# Substitutions in a nanobody against GrpE

The target is protein GrpE from the Parcubacteria group.

Target sequence: MSEELKKEIEELKKKLEEAEKLKNEYLAGWQRARADFLNYKKEELERLGEMVKYAGETLILKILPILDNFEIAEKKLPEDLKNNENVKGILQIKNQILNFLKEQGVEEIKSVGERFDPNFHEVVEEVEMKDKEPGTIVEEIQKGYKINGRLLRPAKVKVAKKSN

Starting nanobody, numbered sequentially along the chain: QVQLQESGGGLVQAGGSLRLSCAASGSIYSIPVMGWYRQAPGKQRELVAHSFAIGLTSYADSVKGRFTISRDNAKNTVYLQMNSLKPEDTAVYYCNADVKDIDDNPGEYWGQGTQVTVSS

Predicted complex (target, then binder):
């Protein structure tokens, strides 16, 4: 084997070694960048999930006044009109909406007959009542709602106060 | 904030007719209940008629067959057609609206009133 061929082989071995080193460095860099991207993607999907949850609760809050308008109309209907079959049909549709909200974890806050709870009720008026303990809710002006045990909107209520 | 504007009151002879109107502004939604109340001097305010957004109406017994309430949901306007008027119909007539708006403002609103006087 000529001395020229041995030199050429040694030169090619050095170039190959340098190329393999650079290849391994780029592969490690690519693997790190891929791992960082996958972690970033996972974190962004979690953040997006929280944003969707907040948006859903906000939409439910904006629907509640529409349900209040059903309640307003229902409370003012004369009793004989409440037995009208078309009225009953419309009220059943309201109940379908309420059942859908219940499936989403939305529940009405219990008010009339309960003790006032500042975590769930808002006092709009105190009323003198001889037959009720002070702090007992005697009237619900506006329905309150909670979602999965958390407050969405407090119930607006009238409470009993000490009689003279 | 819902605001109510009444019009159409005045002086009329017994047996005559008047038409009251009440326009509501400041609500994006149809108002679920609108109506008319009246108050004669020295008496309590009493219901005359209700109009429900679902198309139903109700009347006090004293005005059934003589008064007709109607509604234009697109304009949030209610009308009271008063026929066969009697002197006992003399009162201040108040428009009333009961609604929660999108901003959850208080639900019951009243107009300033319009005088109806029926002479014999």
């Amino acid at each position: 084997m000529s001395e020229e061929l041995k030199k050429e082989i040694e030169e090619l071995k050095k170039k190959l070694e340098e190329a393999e080193k650079l290849k391994n460095e780029y592969l490690a860099g690519w693997q790190r960048a891929r791992a960082d991207f996958l972690n970033y993607k996972k974190e962004e999907l979690e953040r997006l999930g929280e944003m969707v949850k907040y948006a859903g609760e906000t939409l439910i809050l904006k629907i509640l006044p529409i349900l209040d308008n059903f309640e307003i109309a229902e409370k003012k209907l004369p009793e004989d009109l409440k037995n009208n079959e078309n009225v009953k049909g419309i009220l059943q549709i309201k109940n379908q909406i309420l059942n859908f909200l219940k499936e989403q974890g939305v529940e009405e806050i219990k008010s009339v007959g309960e003790r006032f709870d500042p975590n769930f009720h808002e006092v709009v008026e105190e009323v003198e009542m001889k037959d009720k303990e002070p702090g007992t809710i005697v009237e619900e002006i506006q329905k309150g709602y909670k979602i999965n045990g958390r407050l969405l909107r407090p119930a607006k209520v009238k409470v009993a106060k000490k009689s003279n | 904030q819902v605001q109510l504007q009444e019009s159409g009151g005045g002086l009329v002879q017994a047996g005559g007719s008047l038409r009251l109107s009440c326009a509501a502004s400041g609500s994006i939604y149809s108002i679920p209940v609108m109506g008319w109340y009246r108050q004669a001097p020295g008496k309590q305010r009493e219901l005359v008629a209700h109009s429900f957004a679902i198309g139903l109406t109700s009347y006090a017994d004293s005005v059934k067959g003589r008064f007709t309430i109607s509604r234009d949901n697109a304009k949030n306007t209610v009308y009271l057609q008063m026929n066969s008027l009697k002197p006992e119909d003399t009162a201040v007539y108040y428009c009333n609206a009961d609604v929660k708006d999108i901003d959850d403002n208080p639900g019951e609103y009243w107009g300033q009133g319009t005088q109806v006087t029926v002479s014999s």

Structures and binding changes alike are computed rather than measured, reflecting how a prediction model judges each variant's interface.

1. Val99Gly, in the binder's CDR3, scores above the starting design. Both residues only graze target Asn69 and Ile72, but nearby contacts shift. Binder Lys100 gains a salt bridge to target Asp68 and trades one like-charged neighbor, target Lys156, for another, Arg153, while binder Asp104 settles against target Pro65. Glycine may let the loop adopt a better-fitting shape. This mutant becomes the current lead.

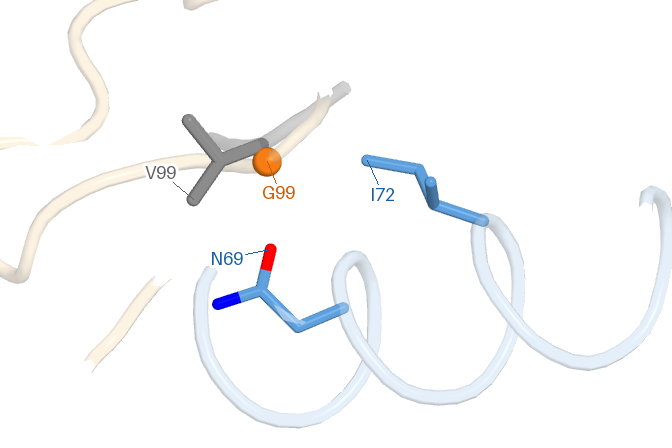
Val99Gly is shown with the old side chain in gray, the new residue in orange, and target Asn69 and Ile72 in blue. The close-ups each come from a single predicted structure, whose polar contacts are dashed; the description keeps to bonds found in a majority of the models.

2. Asp101Phe, also in CDR3, comes out behind the current lead in the prediction. The aspartate brushes target Pro65, whereas the phenylalanine finds no stable partner. Binder Asp104 also loses its contacts, including packing with target Pro65 and a salt bridge to target Arg153. The ring seems to disturb the loop while offering nothing in return.

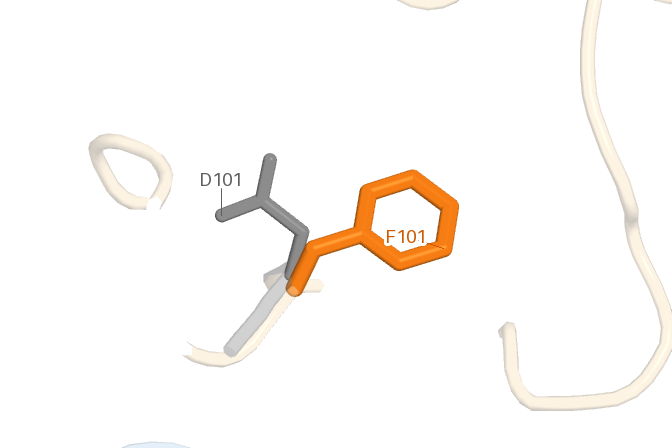
Asp101Phe is shown with no target residue near enough to draw.

3. Pro32Arg, in CDR1, is strongly disfavored by the calculation. The proline rests against Asn69 on a target helix, and the mutant cannot be placed reliably, so its contacts are unknown. A long, charged side chain is plausibly a poor substitute for a compact ring that also restrains the backbone.

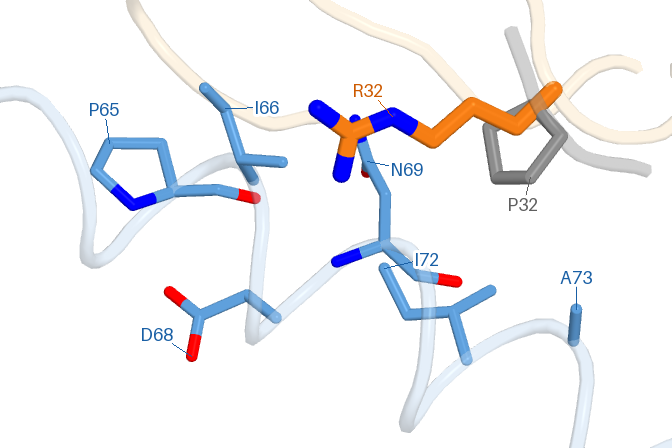
Pro32Arg is laid onto the current lead's pose beside target Pro65, Ile66, Asp68, Asn69, Ile72 and Ala73.

4. Ile102Tyr, in CDR3, is predicted to be neutral. The isoleucine skims target Lys62 and Pro65, while the tyrosine packs against target Ile66. A new contact need not bring a net gain, and the current lead keeps isoleucine.

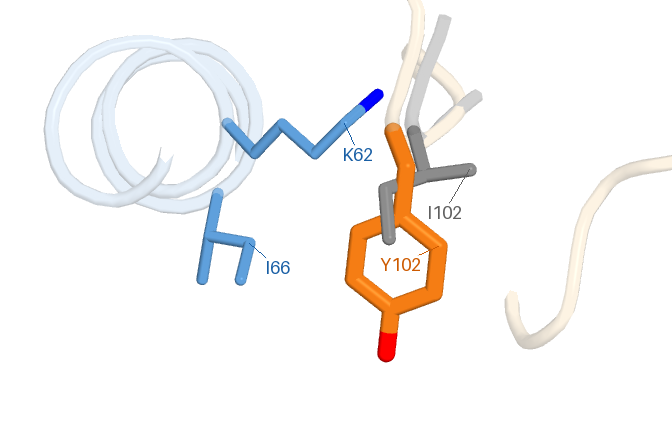
Ile102Tyr is shown with target Lys62 and Ile66.

5. Gly99Ala scores far below the current lead. The CDR3 glycine lies just within reach of target Asn69 and Ile72, and adding a methyl group leaves the complex without a dependable arrangement. Size alone is an incomplete explanation, since the starting design accommodates the larger valine. The loss of glycine's backbone freedom may contribute.

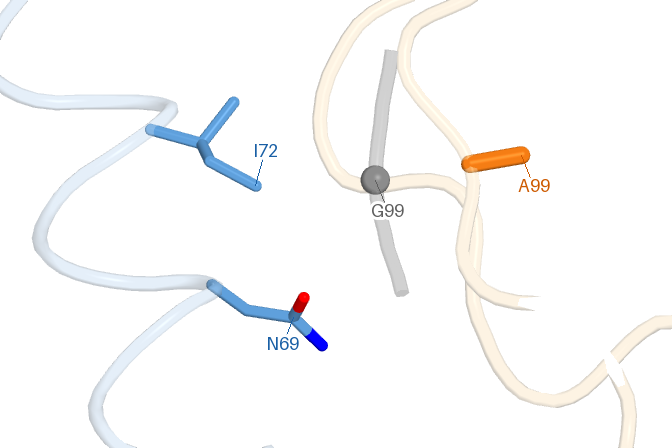
Gly99Ala is shown with target Asn69 and Ile72.

6. Asp104Glu, in CDR3, comes out level in the prediction. The aspartate touches target Pro65 and pairs with target Arg153, but also sits near the negative charge of target Asp68. The longer glutamate holds no lasting contact. Lost attraction and relieved repulsion may roughly cancel, and the substitution is not kept.

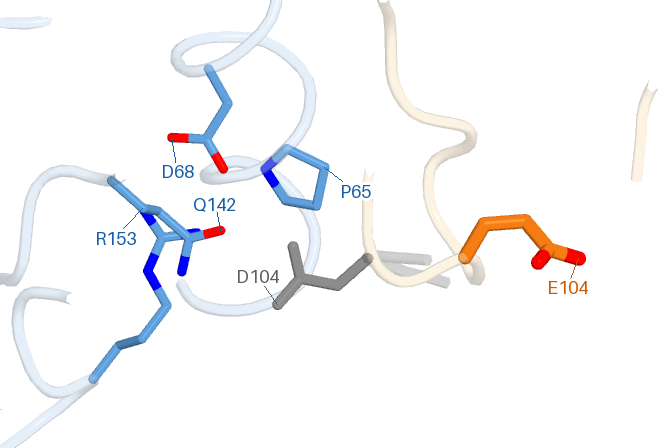
Asp104Glu is shown with target Pro65, Asp68, Gln142 and Arg153.

7. Ser58Tyr, in CDR2, is predicted to be strongly deleterious. Either side chain meets Pro78 in a target loop, but the mutant loses the packing of binder Val33 against target Ile72 and the salt bridge from binder Asp104 to target Arg153. The bulky ring may shift the whole binder enough to loosen distant contacts.

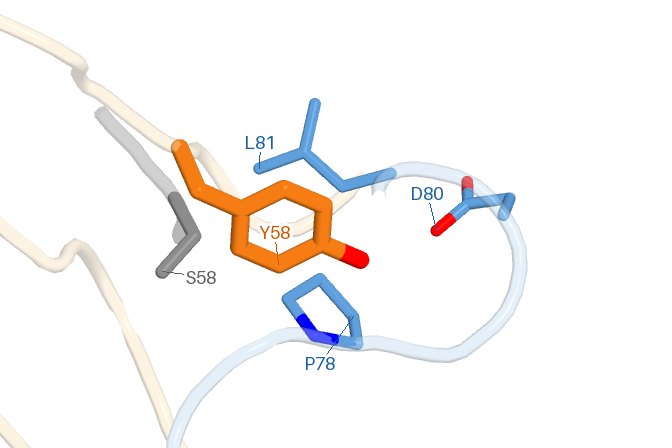
Ser58Tyr is shown with target Pro78, Asp80 and Leu81.

8. Ser58Arg scores below the current lead. Arginine also maintains the contact with target Pro78, and binder Val33 again parts from target Ile72. When two chemically different large residues cause the same loss, bulk is the likely common cause. Serine stays.

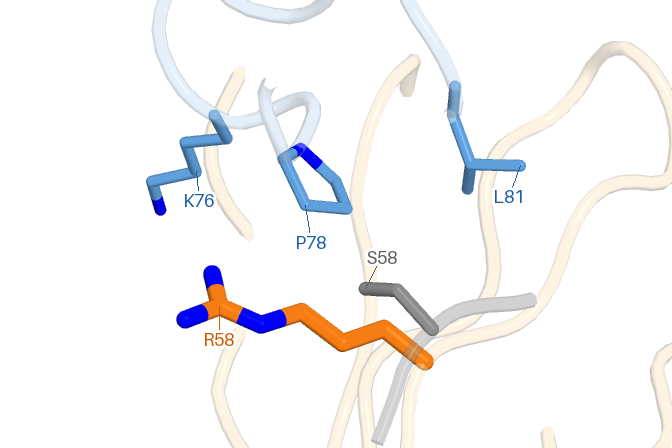
Ser58Arg is shown with target Lys76, Pro78 and Leu81.

9. Lys100Leu, in CDR3, is favored by the calculation. The lysine packs against target Asp68, forms a salt bridge with it, and hydrogen-bonds to target Gln142 and, through the backbone, Asn69, but it lies near the positive charge of target Arg153. Leucine gives up these polar interactions and lies against target Pro65, Asp68 and Ile72. Elsewhere, binder Tyr29 and Leu56 gain packing with target Pro65 and Val87, respectively, and binder Ser30 hydrogen-bonds to target Asn69. Binder Asp98 leaves target Ile72, binder Asp103 loses a salt bridge to target Lys62, and binder Asp104 is no longer close to target Asp68. Nonpolar packing along this helix, with less repulsion, appears to outweigh the lost bonds. The current lead now carries Val99Gly + Lys100Leu.

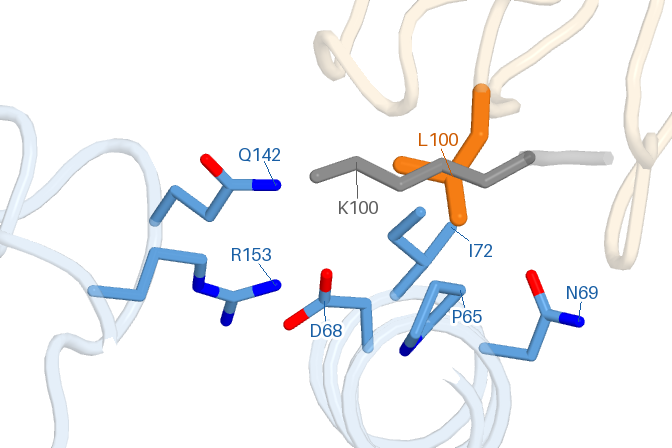
Lys100Leu is shown with target Pro65, Asp68, Asn69, Ile72, Gln142 and Arg153.

10. Gly99Tyr comes out far behind in the prediction. Glycine now grazes only target Ile72, and tyrosine, for all its size, makes just glancing contact with target Asn69 and Ile72. Binder Asp98 even regains its packing against target Ile72. The contacts do not explain the large drop, which may instead reflect strain in the loop.

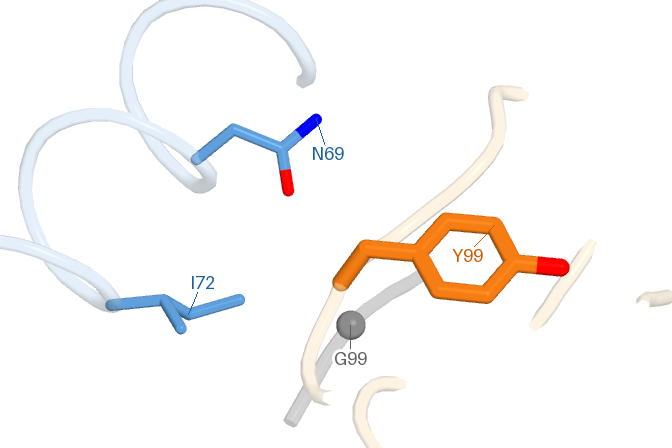
Gly99Tyr is shown with target Asn69 and Ile72.

11. Asn105Gly, in CDR3, is disfavored by the calculation. The asparagine hydrogen-bonds to Lys156 on a target strand, whereas glycine only brushes that residue and target Gln142. Binder Asp104 leaves target Pro65 and switches its backbone hydrogen bond from target Gln142 to Lys156, while binder Asp98 gains packing with target Lys76. The asparagine probably helps anchor this end of the loop, and it is retained.

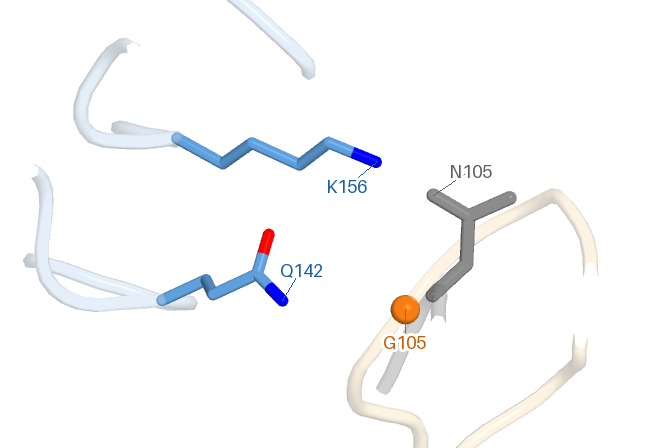
Asn105Gly is shown with target Gln142 and Lys156.

12. His50Val, in CDR2, scores on a par with the current lead. Histidine leans on target Lys76, and valine on target Pro78. Binder Phe52 gains packing with target Pro78 and Leu81, and binder Ser58 hydrogen-bonds to target Asp80, but binder Leu56 loses target Val87. The exchange appears to be an even one and is not carried forward.

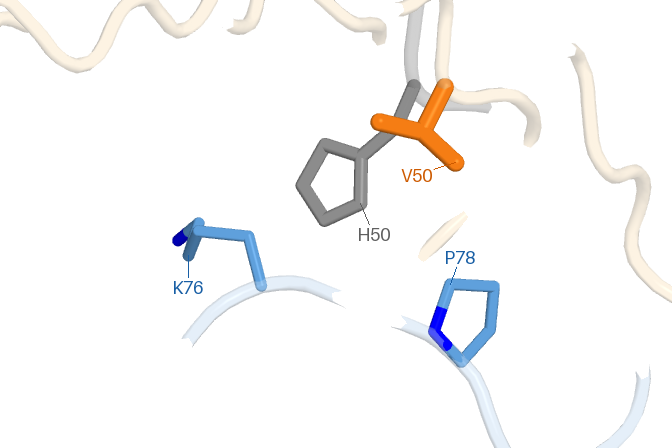
His50Val is shown with target Lys76 and Pro78.

13. Gly99Asn is predicted to be highly deleterious. Glycine's light touch on target Ile72 gives way to a complex too uncertain to interpret. Small, aromatic and polar replacements have all fared badly, which suggests that this CDR3 position matters for the backbone shape it permits.

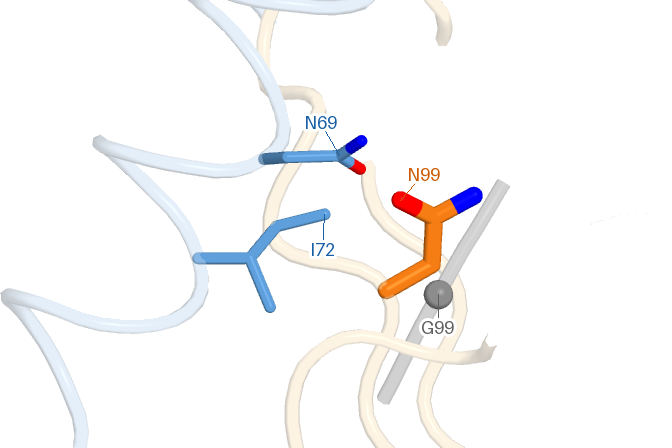
Gly99Asn is laid onto the current lead's pose beside target Asn69 and Ile72.

14. Pro32Leu scores far below the current lead. The CDR1 proline here fits against target Asn69 and Ile72, and the leucine mutant has no trustworthy placement. Because a nonpolar residue fails as arginine does, the requirement seems to be proline's particular shape or rigidity.

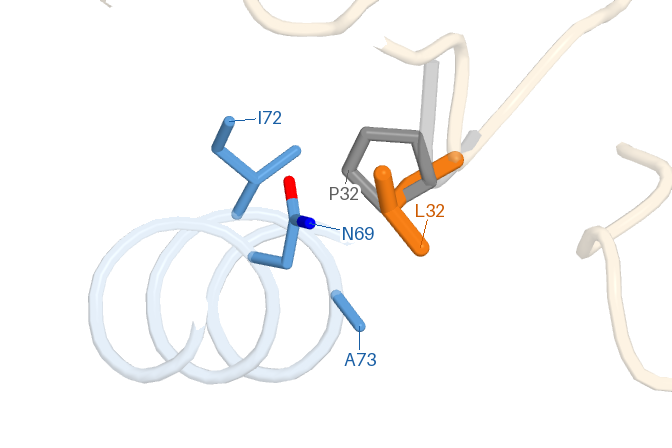
Pro32Leu is shown with target Asn69, Ile72 and Ala73.

15. Asp104Asn, in CDR3, comes out ahead in the prediction. Both residues pack against target Pro65 and make a backbone hydrogen bond to target Gln142, so the contacts do not account for the gain. An amide of nearly the same shape may be cheaper to shield from water than a charged carboxylate. The current lead becomes Val99Gly + Lys100Leu + Asp104Asn.

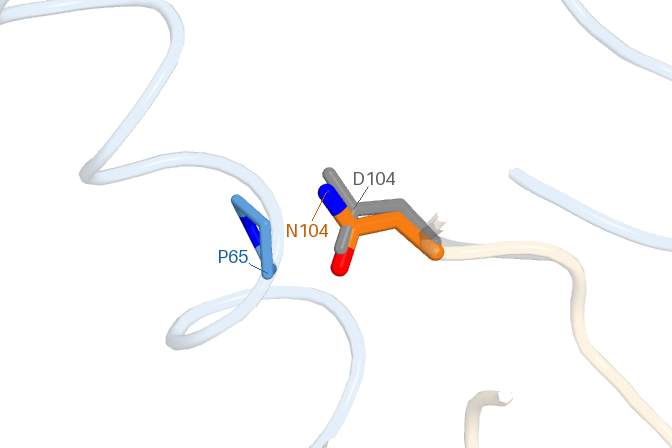
Asp104Asn is shown with target Pro65.

16. His50Asp is neither favored nor disfavored by the calculation. Histidine packs against target Lys76, whereas aspartate scarcely reaches it despite the complementary charge. That lysine gains hydrogen bonds with binder Tyr37 and Asn96 and loses its salt bridge with binder Glu108. The changes seem to offset one another, and histidine stays.

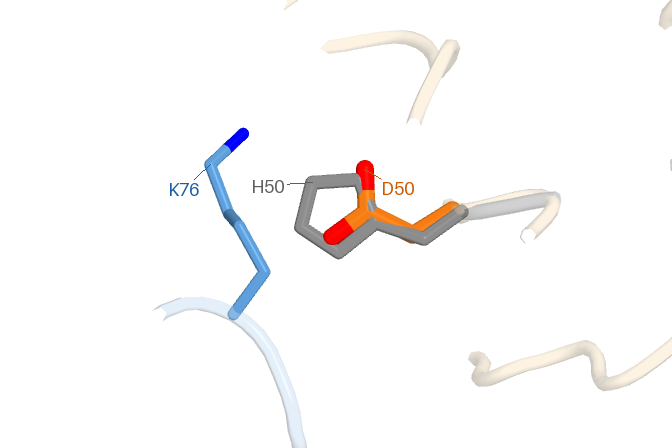
His50Asp is shown with target Lys76.

17. Glu108Asp, in CDR3, is predicted to be neutral. The glutamate forms a salt bridge with target Lys76, and the shorter aspartate has no persistent target contact. This bridge may be dispensable because binder Asp98 also pairs with the same lysine. The current lead is unchanged.

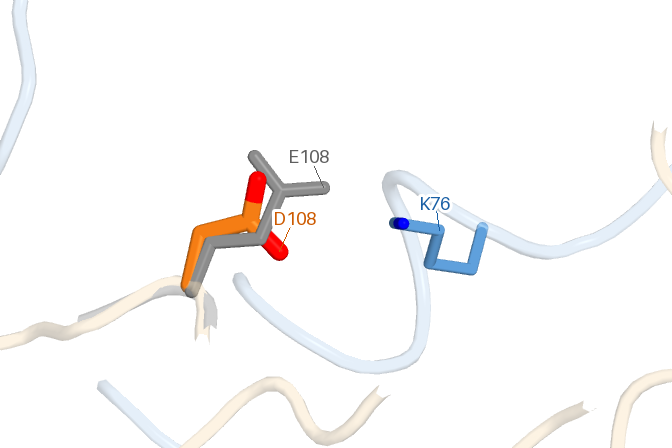
Glu108Asp is shown with target Lys76.

The best design overall is Val99Gly + Lys100Leu + Asp104Asn. It comes out far ahead of the starting nanobody in the prediction, although confidence in its modelled interface is only moderate.

Final sequence: QVQLQESGGGLVQAGGSLRLSCAASGSIYSIPVMGWYRQAPGKQRELVAHSFAIGLTSYADSVKGRFTISRDNAKNTVYLQMNSLKPEDTAVYYCNADGLDIDNNPGEYWGQGTQVTVSS

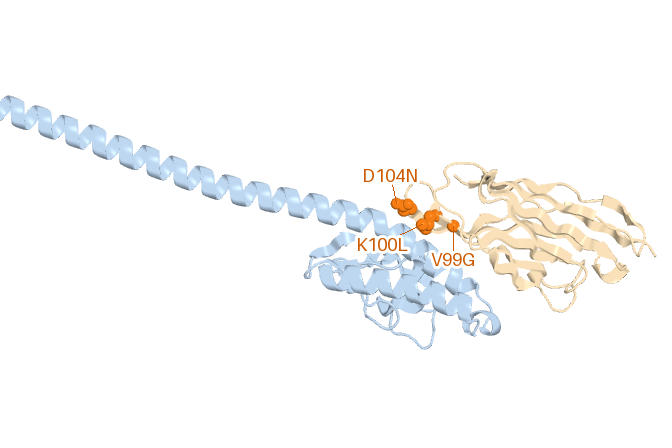
The final complex is shown with the target in pale blue, the binder in pale orange and the side chains that differ from the start as orange spheres.

Against this target, the predictions favor a binder that lays compact, nonpolar side chains along the helical face running from target Pro65 to Lys76. Leucine is preferred to lysine at binder position 100, and proline to arginine or leucine at position 32. In the rest of CDR3, they favor glycine at 99, an uncharged amide at 104, and an asparagine at 105 that can hydrogen-bond to target Lys156. A small residue such as serine suits binder position 58, opposite target Pro78.

Several untested positions also carry the modelled interface. Binder Tyr29, Ser30, Val33 and Phe52 line the same helix, binder Leu56 meets target Val87, binder Asp98 pairs with target Lys76, and binder Pro106 rests on target Ile141 and Gln142. Binder positions 50, 102 and 108 tolerate the substitutions tried without benefiting from them. The predictions argue against replacing binder Gly99 or Pro32, adding bulk at 58, placing phenylalanine at 101, or removing the side chain at 105.